Minibinder recognition of a Bacillaceae phosphotyrosine protein phosphatase I domain-containing protein

The binder covers a largely helical surface on its target, a phosphotyrosine protein phosphatase I domain-containing protein from Bacillaceae. Tryptophan, leucine, alanine and methionine offer nonpolar contact there, among lysines and acidic side chains. All structures and outcomes described here are computed predictions for the interface, not measurements.

Target sequence: MNKTVYFLSSSQQRSLMAEAWAEKLDVSDWSFKSAGWVADGRAEFSVLAMKELCIDISSFPLSRIEMKELGDASVIVAIQDREYDDKIELPSELEEKVIYWNLPNPRKRAATLIEEWVHYQEICDEIAMKVKDLEHLLPQLH

Starting binder, 66 residues: SQEEIRRILLDIRRRLRAGEPVSKEEYQYGRNRFKLRNQLSPELPNIAFDVIALYQKYLIRQKAKQ

Predicted structure:
């Protein structure tokens, strides 16, 4: 059975990007999922940034956190802007499998639409780096 | 052509892996050539993934040298 990495971010936009990048990894035995905890809807800039790289996330489902699925996951990646995101509340028994990525929330940091777009492009590429780092970490777990 | 895009991205990837400098202009040229193509061979998106990830690490390393 495949082990699961579960990406979490506030409105599931950064975690959707992470899921989409992670599906390109060459890691057998692993599956990727994402969820959010704030119902802000899909960010069009996240879709456009990934589309520039030939990756379509427009039809990825928006999902809320389900505690059974988090319990079943092998790794949880919590994507939080330490300054501007509401802190995620996870049960303490899950903490040993949580990896925290401190990454900016574009919607919270931008004063204009142009700034927001630039932030989504930057975060898209930053997430690619973080996900690529997972590629050689995952085989070492278990 | 897809082969030209492939050569550009592979060269950038090799240089980034070797610790050789890559200018912002060179990186953007490769990235922009990729994003203008909607129907690419399967290998090109994976090469672009490597290049983007490596360039982000390169930027972090350059900031640390200040």
């Amino acid at each position: 059975m495949n082990k699961t990495v579960y990406f979490l971010s506030s409105s599931q936009q950064r975690s959707l990007m992470a899921e989409a990048w992670a599906e390109k990894l060459d890691v057998s035995d692993w599956s990727f999922k994402s969820a959010g905890w704030v119902a802000d809807g899909r960010a069009e800039f996240s879709v456009l940034a990934m589309k520039e790289l030939c990756i379509d996330i427009s039809s990825f489902p928006l999902s809320r956190i389900e505690m059974k699925e988090l319990g079943d996951a092998s790794v949880i990646v919590a994507i939080q802007d330490r300054e501007y995101d509401d802190k995620i509340e996870l049960p303490s028994e899950l903490e040993e499998k949580v990896i925290y990525w401190n990454l900016p929330n574009p919607r919270k940091r931008a004063a204009t639409l142009i700034e927001e777009w630039v932030h989504y492009q930057e975060i898209c590429d930053e997430i690619a780096m973080k996900v690529k780092d997972l590629e050689h970490l995952l085989p070492q777990l278990h | 052509s897809q082969e030209e895009i492939r050569r550009i991205l592979l060269d950038i990837r090799r240089r980034l892996r070797a610790g050789e400098p890559v200018s912002k202009e060179e990186y953007q040229y490769g990235r922009n050539r990729f994003k203008l193509r909607n129907q690419l061979s399967p290998e090109l998106p994976n090469i672009a993934f490597d290049v983007i990830a490596l360039y982000q690490k390169y930027l972090i390393r350059q900031k640390a040298k200040q």

The binder's third helix lies against target residues including Trp21, Ala128, Met129 and Lys132, while its second meets target Glu52, Leu53, Cys54 and Asp125. Each candidate is compared with its parent, the best design so far.

1. Swapping binder lysine 35 to tyrosine and alanine 53 to isoleucine makes for a worse predicted binder. Tyr35 forfeits the salt bridge to target Glu52. Ile53 reaches target Ala128, but binder Phe49 loses target Leu25, Ala128 and Lys132. Either lost charge pairing or crowding could be responsible.

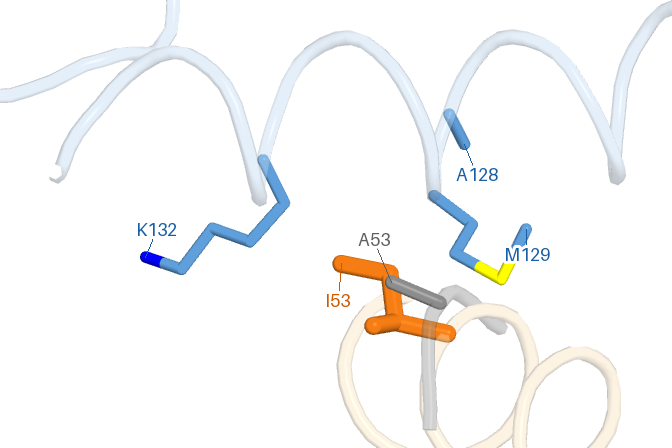
Binder alanine 53 (gray, the old side chain) to isoleucine (orange, the new), with target Ala128, Met129 and Lys132 (blue). Here and below, any dashes link polar atoms that lie close in one sampled model; the text goes by what most predictions agree on, which may be fewer bonds.

2. Changing binder phenylalanine 49 to tryptophan is expected to leave the complex about as stable. The larger ring keeps the old contacts, reaches target Val131 and hydrogen-bonds to the backbone of target Ala128. These additions bring no evident advantage, and the parent stays.

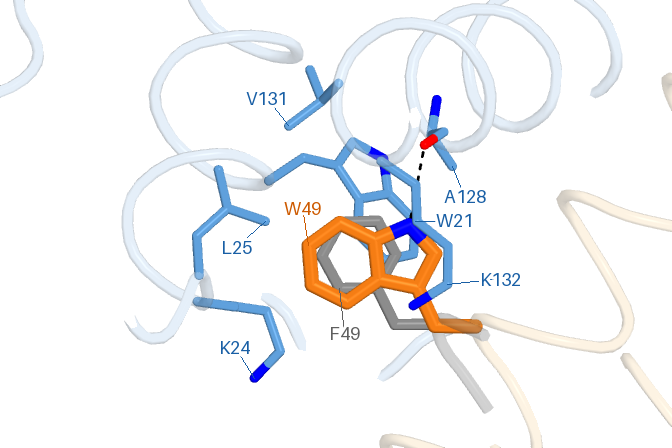
Binder phenylalanine 49 to tryptophan, with target Trp21, Ala128 and Val131.

3. The candidate with binder phenylalanine 34 to isoleucine and alanine 53 to valine shows a gain in predicted affinity. In the second helix, Ile34 keeps target Leu53 but releases Cys54, and binder Arg31 also settles against that leucine. In the third, Val53 adds target Ala128, while binder Asp50 loses its salt bridge to target Lys132. Improved nonpolar fit is plausible, though neither swap can be credited alone. This candidate becomes the parent.

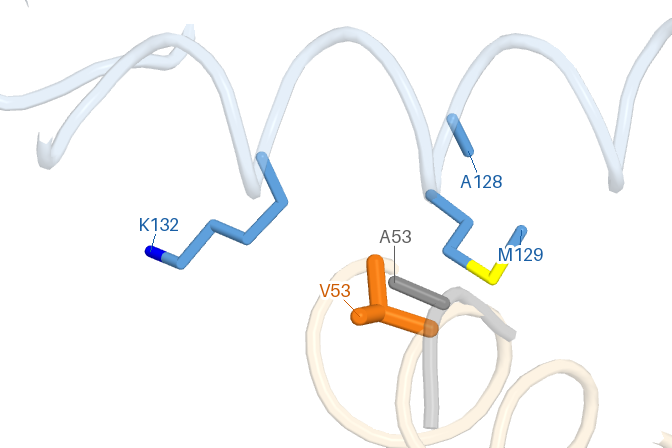
Binder alanine 53 to valine, with target Ala128, Met129 and Lys132.

4. Swapping binder tyrosine 27 to aspartate and proline 45 to tyrosine makes predicted binding far weaker. In the parent, Tyr27 hydrogen-bonds to target Asp125 and Pro45 grazes target Lys24. The candidate cannot be placed reliably on the target, so repulsion between the aspartates remains conjecture.

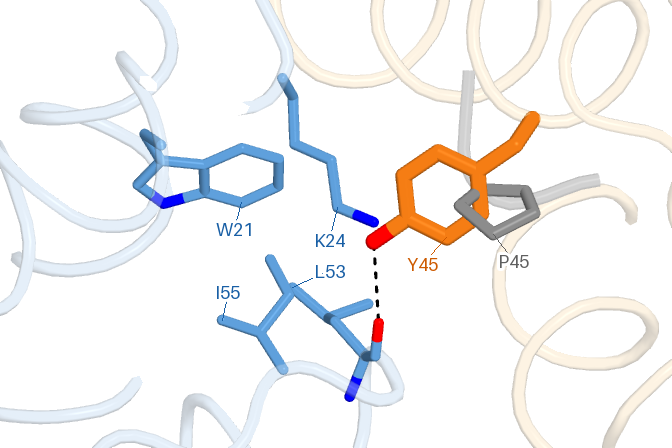
Binder proline 45 to tyrosine, with target Trp21, Lys24, Leu53 and Ile55.

5. Changing binder isoleucine 52 to tyrosine makes for a far worse binder in the model. The third-helix isoleucine nestles against target Trp21, Leu53 and Asp125. A long aromatic side chain may not fit there, but no dependable bound arrangement emerges to show this.

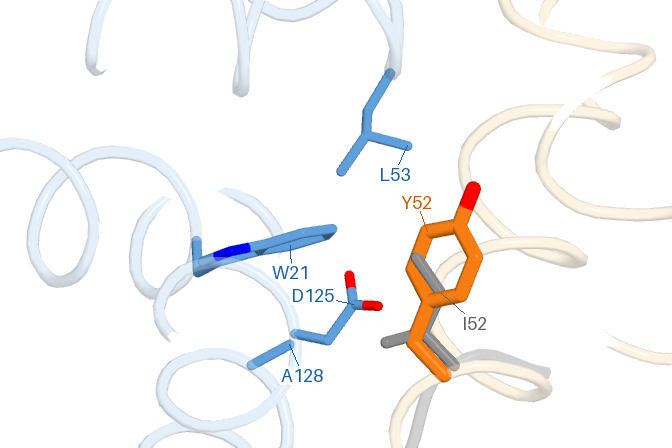
Binder isoleucine 52 to tyrosine, with target Trp21, Leu53 and Asp125.

6. Swapping binder valine 53 to alanine and leucine 59 to lysine is expected to leave binding essentially unchanged. Ala53 gives up target Ala128 as binder Asp50 regains its bridge to target Lys132, perhaps an even trade. Neither side chain at binder position 59 steadily touches the target. Valine thus seems dispensable, although the parent retains it.

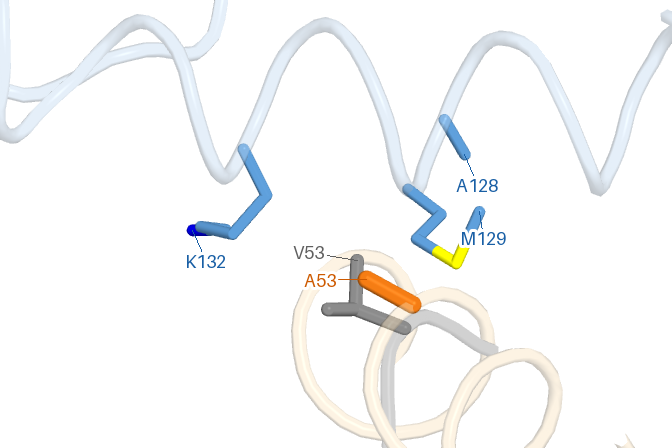
Binder valine 53 to alanine, with target Ala128, Met129 and Lys132.

7. The candidate with binder leucine 40 to tyrosine and proline 45 to tyrosine shows a loss in computed affinity. Tyr40, in a loop, abandons the leucine's contact with target Cys54, while Tyr45 rests on that cysteine and hydrogen-bonds to its backbone. Binder Val53 also loses target Ala128. The losses may outweigh the gains, but the swaps' effects cannot be separated.

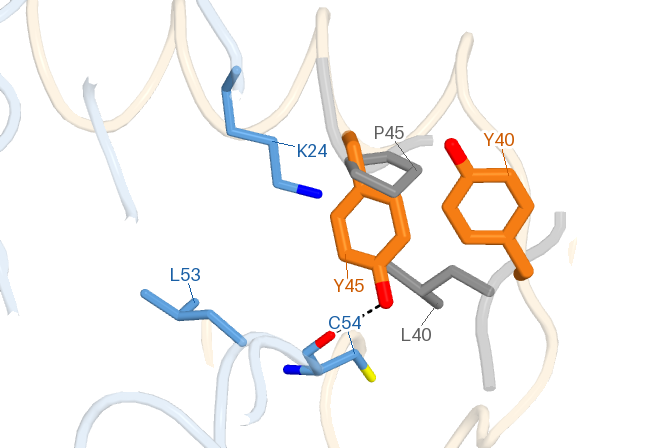
Binder leucine 40 and proline 45, each to tyrosine, with target Lys24, Leu53 and Cys54.

8. Changing binder valine 53 to phenylalanine makes modelled binding weaker. The ring keeps target Met129 and Lys132 but loses Ala128, and binder Asp50 recovers its salt bridge. Alanine makes the same trade without apparent cost, so the ring's bulk is the likelier problem.

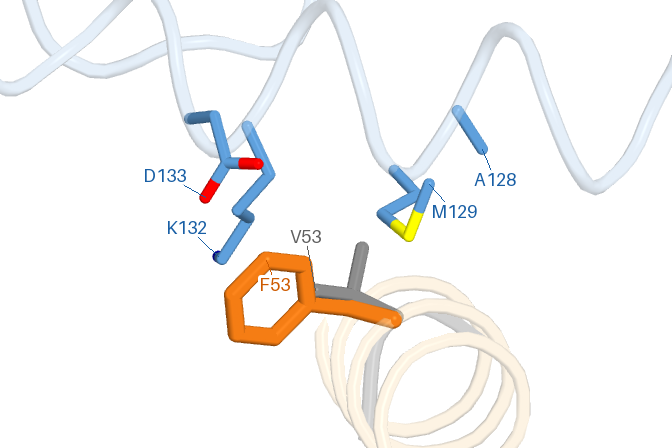
Binder valine 53 to phenylalanine, with target Ala128, Met129 and Lys132.

9. Swapping binder valine 53 to glutamate makes for a far worse predicted binder. Again target Ala128 is lost and binder Asp50 regains its bridge, but now a carboxylate sits near target Asp133. Repulsion between like charges probably deepens the penalty.

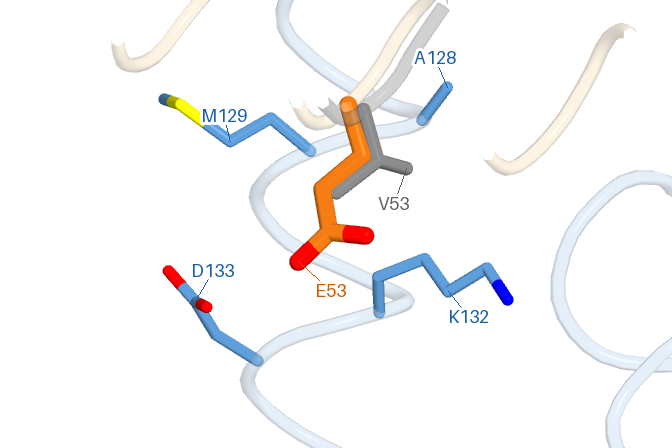
Binder valine 53 to glutamate, with target Met129, Lys132 and Asp133.

10. Changing binder lysine 57 to tyrosine is expected to leave the complex about as strong. This third-helix position still lies against target Met129, and a hydrogen bond replaces the salt bridge to target Asp133. A neutral polar partner apparently suffices. The parent keeps lysine.

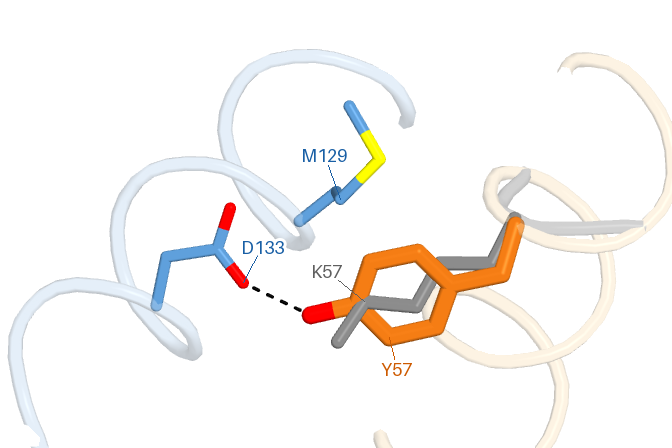
Binder lysine 57 to tyrosine, with target Met129 and Asp133.

11. The candidate with binder glutamine 56 to tyrosine shows a large loss in predicted affinity. Glutamine spans target Asp125, Glu126 and Met129, whereas tyrosine misses Glu126. Further along the binder, Pro45 gains target Cys54 and Ile55, and binder Asn46 hydrogen-bonds to target Lys24, suggesting that the ring shifts how the helix sits.

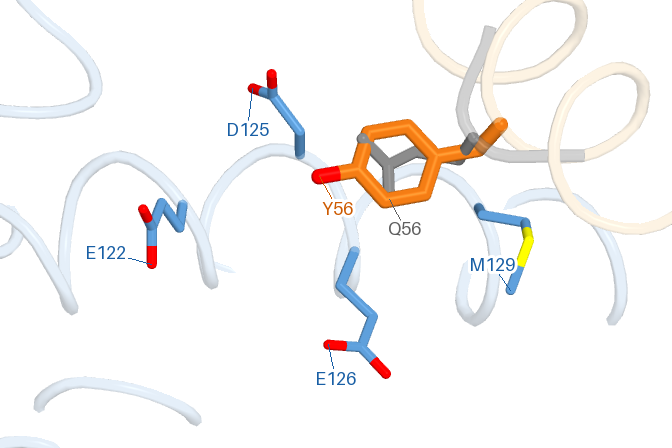
Binder glutamine 56 to tyrosine, with target Asp125, Glu126 and Met129.

12. Swapping binder lysine 35 to isoleucine and asparagine 38 to tyrosine makes computed binding far weaker. Ile35 still touches target Glu52, but the hydrogen bond between their backbones disappears. In the loop, Tyr38 loses the asparagine's glancing contact with target Cys54. Branched isoleucine may distort the end of the second helix, though either swap could contribute.

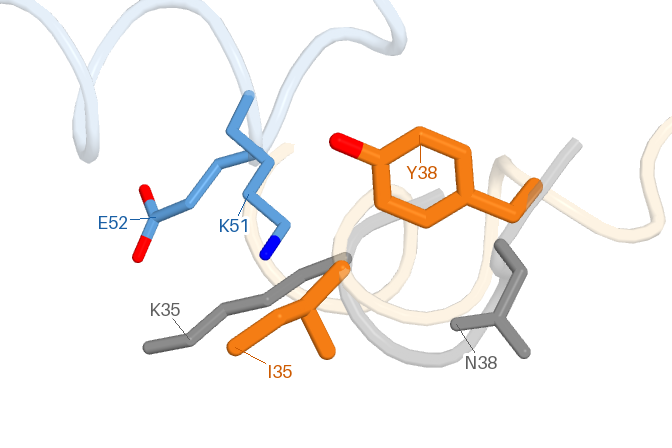
Binder lysine 35 to isoleucine and asparagine 38 to tyrosine, with target Lys51 and Glu52.

13. Changing binder lysine 57 to leucine makes for a worse binder in the prediction. Leucine preserves contact with target Met129 but offers target Asp133 no polar partner, which likely distinguishes it from lysine and tyrosine. A salt bridge from binder Arg31 to target Glu52 also disappears.

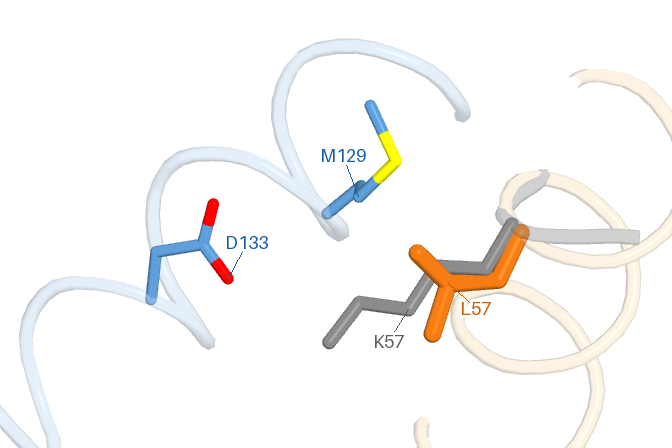
Binder lysine 57 to leucine, with target Met129 and Asp133.

14. Swapping binder lysine 57 to arginine is expected to leave affinity much the same. Arginine reproduces both the contact with target Met129 and the salt bridge to target Asp133, consistent with a preference for long side chains with polar tips. The parent stands.

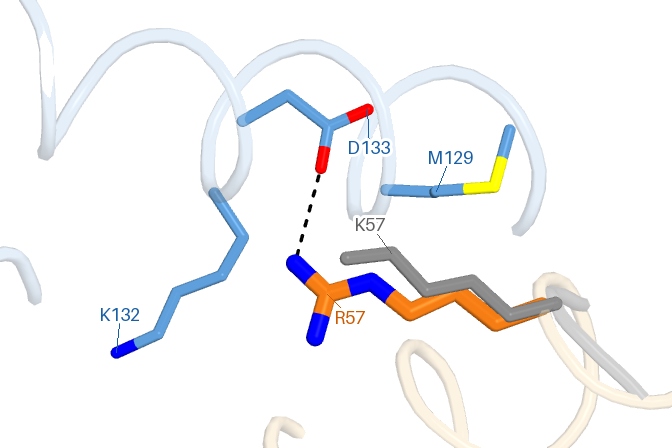
Binder lysine 57 to arginine, with target Met129, Lys132 and Asp133.

15. The candidate with binder leucine 40 to tyrosine and phenylalanine 49 to glutamate shows a large loss in modelled affinity. Tyr40 again leaves target Cys54. Glu49 forms a salt bridge with target Lys24 but surrenders target Leu25, Ala128 and Lys132. Binder Ile34 and Ile52 also lose target Leu53 and Trp21, respectively. The new charge pair seemingly cannot repay the nonpolar contact these swaps together remove.

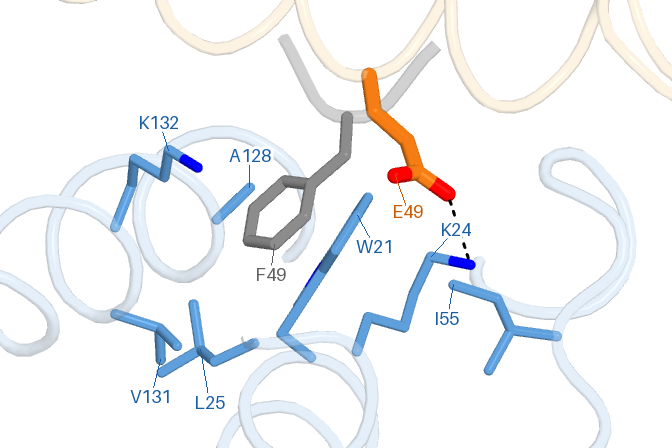
Binder phenylalanine 49 to glutamate, with target Trp21, Lys24, Leu25 and Ala128.

16. Changing binder leucine 36 to tyrosine makes predicted binding no different to speak of. Neither side chain at this second-helix position steadily engages the target. Binder Arg31 loses its bridge to target Glu52, which suggests that this pairing matters little. The swap is not carried forward.

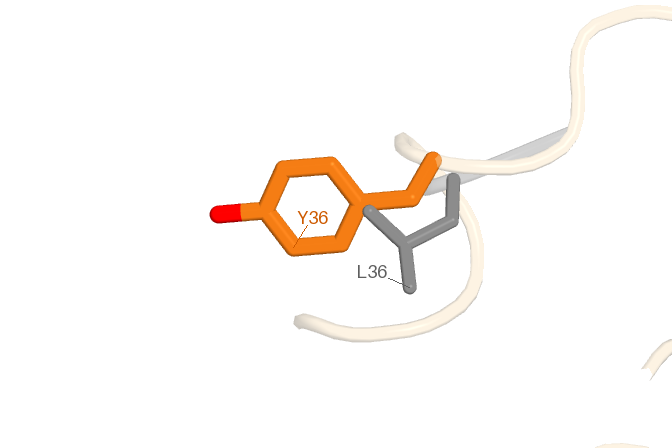
Binder leucine 36 to tyrosine, with no target residue near enough to draw.

17. Swapping binder proline 45 to methionine makes for a better predicted binder. Where proline only brushes target Lys24, methionine extends from the third helix to lie against target Lys24, Cys54 and Ile55. Its flexible, nonpolar chain probably fills space that proline leaves open. The swap is kept.

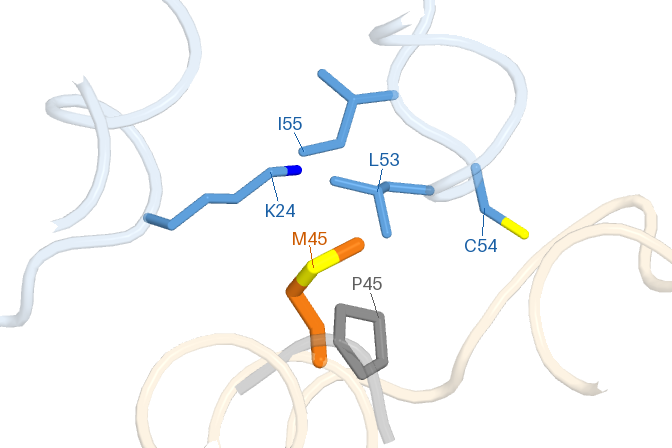
Binder proline 45 to methionine, with target Lys24, Cys54 and Ile55.

The best design overall is candidate 17, combining phenylalanine 34 to isoleucine, proline 45 to methionine and alanine 53 to valine. It is predicted to bind far better than the starting design, with a confidently modelled interface.

Final binder sequence: SQEEIRRILLDIRRRLRAGEPVSKEEYQYGRNRIKLRNQLSPELMNIAFDVIVLYQKYLIRQKAKQ

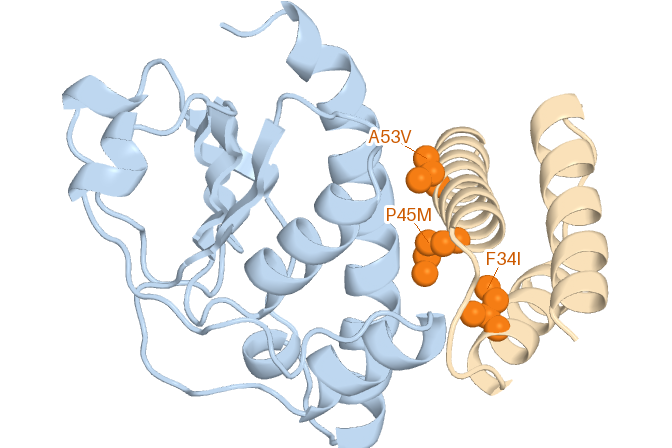
The final complex, with the target pale blue, the binder pale orange and side chains that differ from the start as orange spheres.

Against this target, the predictions favor a nonpolar face on the binder's third helix: flexible Met45 reaching target Cys54 and Ile55, an aromatic ring at binder position 49, Ile52 against target Trp21, and a small side chain, valine or alanine, at binder position 53. Beside that face they favor binder Gln56 and, at position 57, a polar partner for target Asp133, whether lysine, arginine or tyrosine. Binder Tyr27, Arg31, Ile34, Lys35, Leu40 and Ile60 complete the interface, though none is tested alone.

The predictions disfavor tyrosine at binder positions 52 and 56, bulk or negative charge at 53, and a purely nonpolar side chain at 57. Paired swaps also caution against giving up the ring at binder position 49, Tyr27's hydrogen bond, Lys35's hold on target Glu52 or Leu40's contact with target Cys54.